# Minibinder substitutions against the Vps36 GLUE domain

The target was the GLUE N-terminal domain of vacuolar protein-sorting-associated protein 36 (Vps36) from Danio rerio.

Target sequence: MDRFMWTNGLLEMNETLVIQQRGVRLYDGEDKAKLDVGGVVLSTHRLLWRDQKNHECCICIPLSQVIFFEEQAAGIGKSAKIVIHLHP

Starting binder sequence: SPKPPFKELVKRILEPAIAIWRDGSGLSEAELIRRAEAAAERVLEEMPEVEDDPGDIELRLSS

Backbone model:
Amino acid sequence: MDRFMWTNGLLEMNETLVIQQRGVRLYDGEDKAKLDVGGVVLSTHRLLWRDQKNHECCICIPLSQVIFFEEQAAGIGKSAKIVIHLHP
Amino acid sequence: SPKPPFKELVKRILEPAIAIWRDGSGLSEAELIRRAEAAAERVLEEMPEVEDDPGDIELRLSS
């Protein structure tokens, strides 16, 4: 599914950066095989994730597409997993 | 000052943004964006930066 868009990494005129977080692995659904580490940028409009190794790989998720999120417990000694549920 | 865990920061940022978009039936997209900006500004005043756990955070997209 092509649910990502890239706008050269600059925010739009009316868009404010809220948070940046490095070291985030992104899974696209449960059946995708590739696990990559990248940086997340959350703005007032969208969540962006950019692959650390391939800067051309950037996923854009408008916040209007998010239904809810949940935290799943990881195994002992692991960080929690966050699942973001999107509209189909 | 101590840094919050990433999951707590996501909770404080994403939950208000999702609530604005979920509960804003009848509002224009521009009005929803303005409300999201106001919520984000409040969060930024409290926790302006997060530096973080390398490689320990996982996000999964589900639809």

All structures and changes in binding described here were computed, not measured.

## 1. Ser62Asn

Binder loop residue Ser62 had no assignable contacts, because the starting design could not be placed reliably. Put simply, Ser62Asn left predicted binding about as before. The placement stayed uncertain, and the start remained the working design.

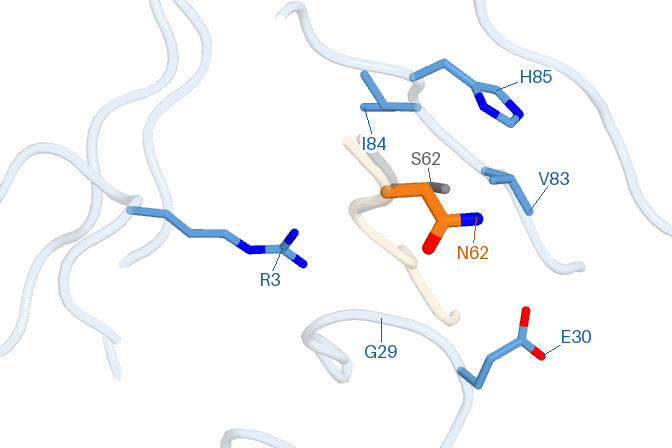
Ser62Asn near target Val83, Ile84 and His85, with the old side chain gray, the new one orange and target residues blue. In every panel, a dashed line is a polar contact in that particular model; the text goes by what most predictions agree on, which may be fewer bonds.

## 2. Ser63Met

The binder's terminal Ser63 likewise had no defined partner. With Ser63Met installed, the candidate was predicted to be an equivalent binder. It was not kept, and no dependable interface emerged.

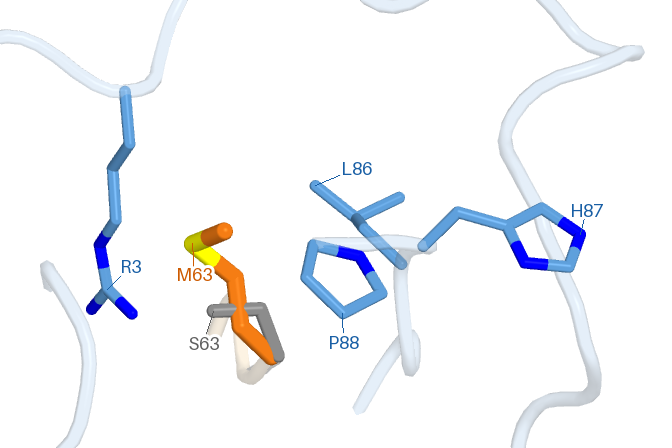
Ser63Met near target Leu86, His87 and Pro88.

## 3. Phe6Leu + Val10Tyr + Glu58Asp + Leu61Asn

Phe6 and Val10 lay in the binder's first helix and Glu58 and Leu61 in its strand, all with unresolved contacts. This candidate's computed binding was weaker than that of the working design. Without a reliable pose, the loss went unexplained.

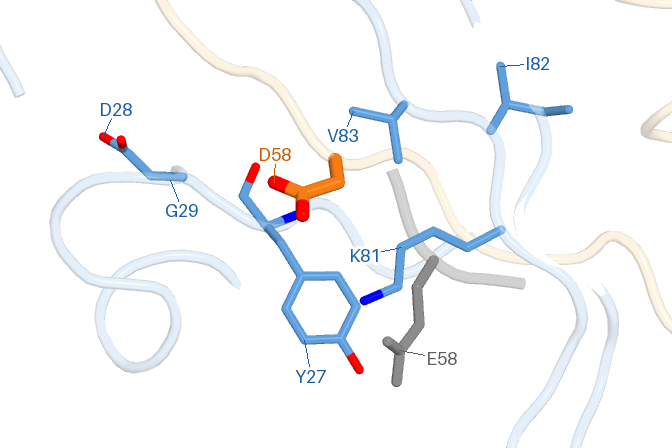
Glu58Asp near target Tyr27, Lys81 and Val83, with the old binder overlaid on the new pose.

## 4. Leu59Val + Arg60Leu

Binder strand residues Leu59 and Arg60 had no established partners. With both substitutions in place, the candidate appeared to match the working design in predicted binding. Its position on the target remained unsettled.

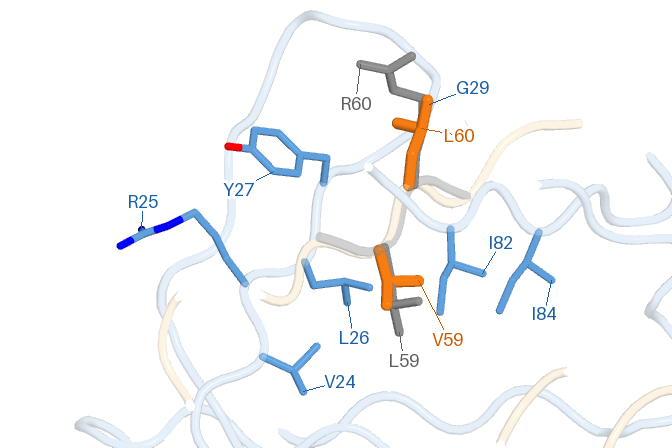
Leu59Val + Arg60Leu near target Leu26, Tyr27 and Ile84.

## 5. Gly55Asn

Gly55, in the binder's strand, had no assignable contacts. When it became asparagine, modelled recognition of the target continued essentially unaltered. The polar side chain brought no trustworthy pose.

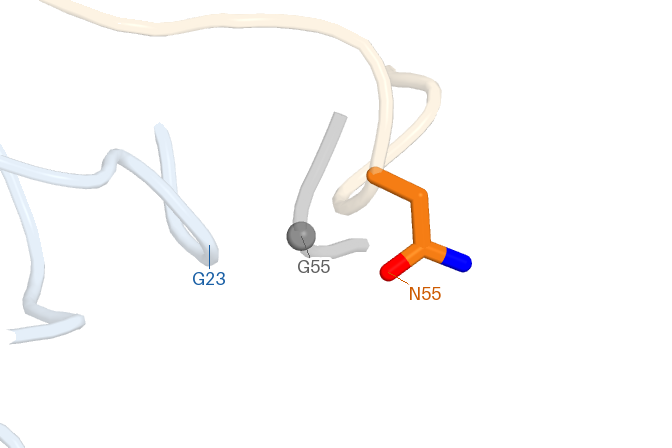
Gly55Asn near target Gly23.

## 6. Gly55Leu

The same glycine, its contacts unresolved, was replaced with leucine. Owing to Gly55Leu, the predicted complex strengthened greatly, and this candidate became the working design. Leu55 rested against target Ile82 and formed a backbone hydrogen bond with target Arg25. Since asparagine had not helped, the gain probably came from a hydrophobic anchor for the strand rather than merely from removing glycine's flexibility.

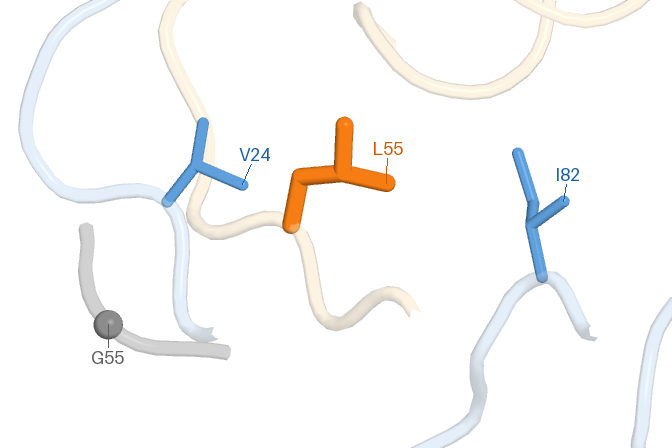
Gly55Leu near target Val24 and Ile82, with the old binder overlaid on the new pose.

## 7. Arg60Ser

Binder Arg60 lay against target Val83 and His85, near the like-charged Lys32, and made backbone hydrogen bonds with Ile84 and Leu86. In short, Arg60Ser was predicted to make the binder stick less tightly, and it was dropped. Serine kept the backbone bonds but lost the packing, suggesting that arginine's long side chain was worth more than any repulsion cost.

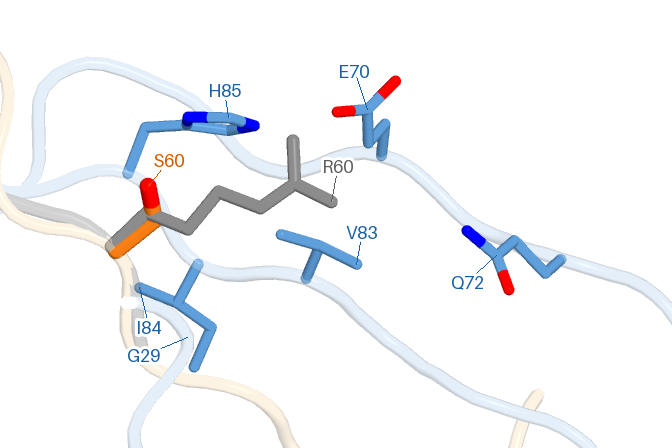
Arg60Ser near target Val83, Ile84 and His85.

## 8. Ile33Gly + Asp52Pro

Ile33, in the binder's second helix, contacted target Asn14 and His45, while binder loop residue Asp52 hydrogen-bonded to target Gln21. With both substitutions installed, the candidate was predicted to be a superior binder and became the working design.

Gly33 only grazed target Thr44 and His45, and Pro52 had no persistent partner, but binder Glu29 and Ala30 now met target His45 and Asn14, respectively. Removing bulk may have let the helix settle, or proline may have stiffened the loop; neither effect was isolated.

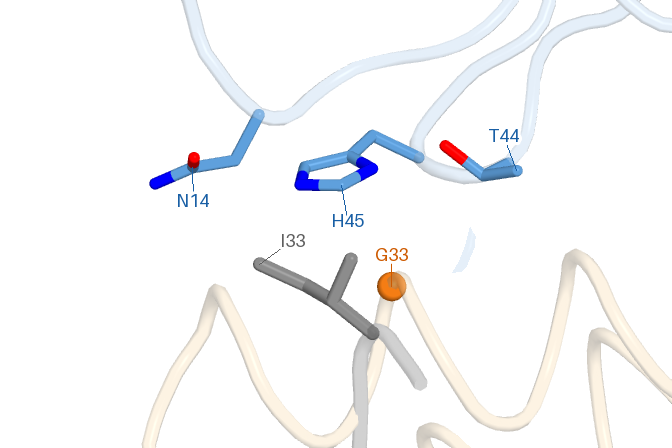
Ile33Gly near target Asn14, Thr44 and His45.

## 9. Val10Phe + Glu15Arg + Ala36Val + Ser62Asn

In the binder's helices, Val10 touched target Ile19 and Ile82, Glu15 touched Phe69, and Ala36 touched Thr44. Binder Ser62 paired with the backbone of target Leu86. This candidate's computed binding was stronger than that of the working design, and all four substitutions were carried forward.

Those contacts persisted, while Phe10 also reached target Leu47 and Asn62 reached target Ile67. Fuller nonpolar packing was a plausible cause, though no single substitution could be credited. Tyrosine at position 10 had appeared in a weaker candidate, so size alone might not suffice.

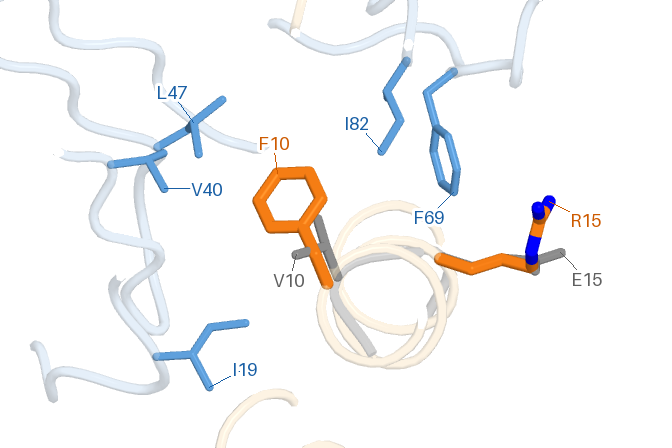
Val10Phe + Glu15Arg near target Ile19, Leu47, Phe69 and Ile82.

## 10. Phe6Ser + Glu51His + Pro52Tyr + Leu59Phe

Binder Phe6 covered target Ile19, Gln20 and Gln21, and the binder's loop residues Glu51 and Pro52 brushed Gln21. Leu59 packed against target Leu26, Ile61 and Ile84. With these substitutions in place, the modelled binder appeared to match the working design, which was retained.

Ser6 hydrogen-bonded to target Gln21, Tyr52 engaged Gln21 and Arg22, and His51 made no lasting contact. Phe59 reached further hydrophobic residues but lost backbone bonds to target Tyr27 and Gly29, so gains and losses may have cancelled.

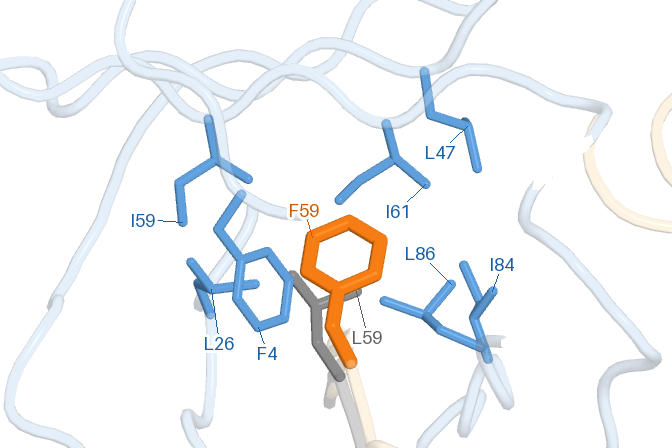
Leu59Phe near target Phe4, Leu26, Ile61 and Ile84.

## 11. Arg15Glu + Glu58Asp

Binder Arg15 lay against target Phe69, and Glu58 formed a salt bridge with target Lys81. When both were substituted, predicted recognition continued much as before, and neither change was kept. Glu15 still touched Phe69, suggesting that charge mattered little there. The shorter Asp58 lost the salt bridge but preserved backbone pairing with target Ile82 and Ile84, perhaps the more important interaction.

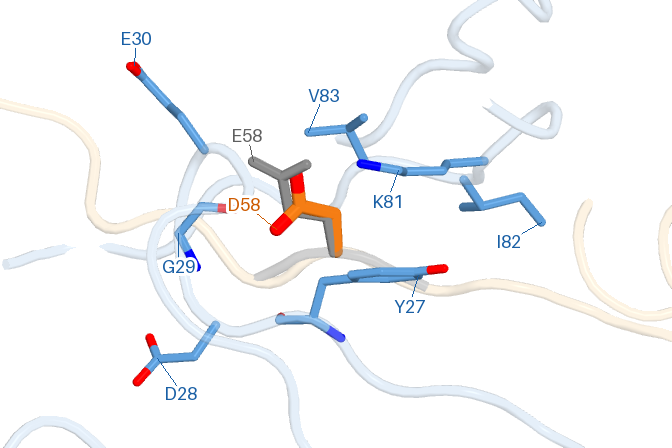
Glu58Asp near target Tyr27, Gly29, Lys81 and Val83.

## 12. Gly33Ala + Asp53Glu + Ile57Leu + Leu59Gln

Binder Gly33 skimmed target Thr44 and His45, and the Asp53 backbone bonded to target Gln21. Ile57 and Leu59 both contacted target Leu26 and Ile84. After these substitutions, the predicted complex stayed about as strong, leaving the working design unchanged.

Ala33 met target Thr44, Glu53 kept its bond, Leu57 contacted target Val24, Val40 and Ile82, and Gln59 reached target Arg3, Phe4 and Leu86. The strand's backbone pairing survived, which may explain the tolerance.

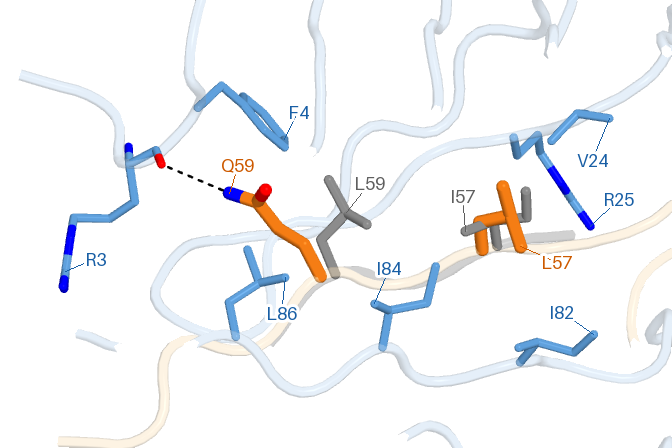
Ile57Leu + Leu59Gln near target Phe4, Val24, Ile82 and Leu86.

## 13. Phe6Thr + Lys11Phe + Arg15Tyr + Ala40Met

Binder Phe6 covered target Ile19 through Gln21, while Lys11 lay across target Phe69 and Ile82 and formed a salt bridge with Glu71. Arg15 touched target Phe69, and Ala40 touched target Val18. This candidate's computed binding was far weaker than that of the working design.

Thr6 contacted only Gln21, Phe11 kept the packing without the salt bridge, Tyr15 stayed on Phe69, and Met40 extended to target Thr44. Losing the charge partner of Glu71, or crowding at position 40, may have been responsible, but the substitutions were not tested separately.

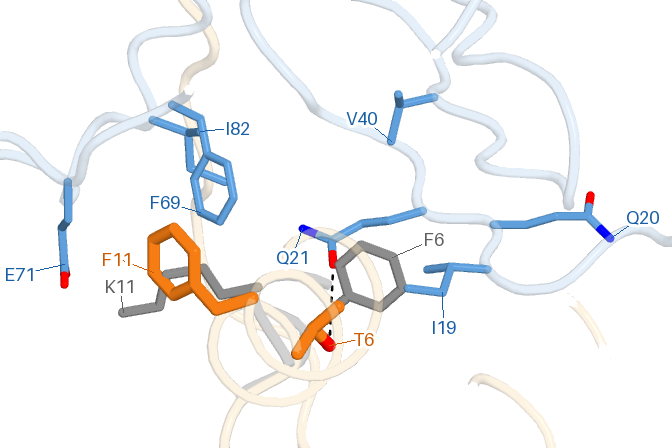
Phe6Thr + Lys11Phe near target Ile19, Gln21, Phe69 and Glu71.

## 14. Ala30Glu + Glu37Ala + Glu41Arg + Asp56Glu

In the binder's second helix, Ala30 touched target Asn14, Glu37 touched target Thr16, and Glu41 had no regular partner. Strand residue Asp56 contacted target Arg25, Tyr27 and Lys81. Put simply, these substitutions left predicted binding about the same, and they were not adopted.

Glu30 stayed on Asn14, Ala37 grazed target Thr44, Arg41 remained free, and Glu56 added a hydrogen bond to Tyr27. These shifts were probably too modest to matter.

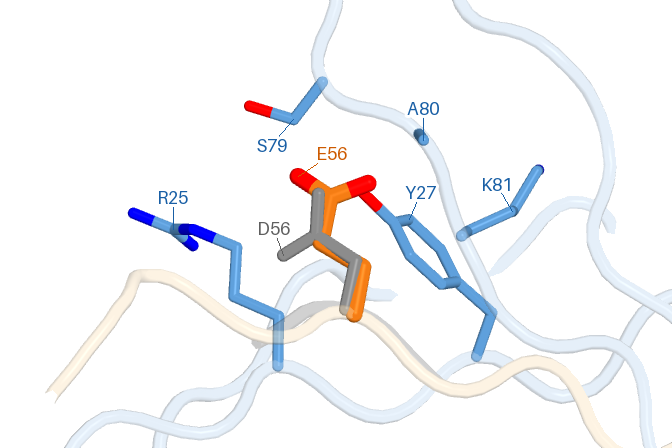
Asp56Glu near target Arg25, Tyr27 and Lys81.

## Final design and target preferences

The best design carried Val10Phe + Glu15Arg + Ile33Gly + Ala36Val + Asp52Pro + Gly55Leu + Ser62Asn. It had a confidently modelled interface and far stronger predicted binding than the start.

Final sequence: SPKPPFKELFKRILRPAIAIWRDGSGLSEAELGRRVEAAAERVLEEMPEVEPDPLDIELRLNS

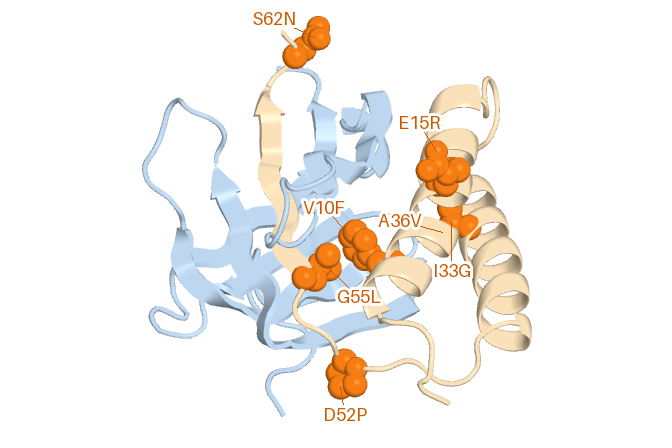
The final complex, with the target pale blue, the binder pale orange and side chains that differ from the start as orange spheres.

The predictions favored a binder strand, positions 55 to 60, whose backbone paired with target Arg25 to Gly29 on one side and Ile82 to Leu86 on the other. Hydrophobic leucine at 55 and the long arginine at 60 had the clearest support, whereas positions 56 to 59 tolerated several changes in combination.

They also favored a first helix presenting nonpolar Phe10, Ile13, Ile18 and Trp21 to the target surface around Ile19, Leu63 and Phe69, with Lys7 and Lys11 facing target Glu71. Grouped substitutions suggested keeping binder position 33 small.

The choices to avoid were glycine or asparagine at 55 and serine at 60. Less certainly, the predictions also argued against removing the positive charge at 11 or adding bulk at 40.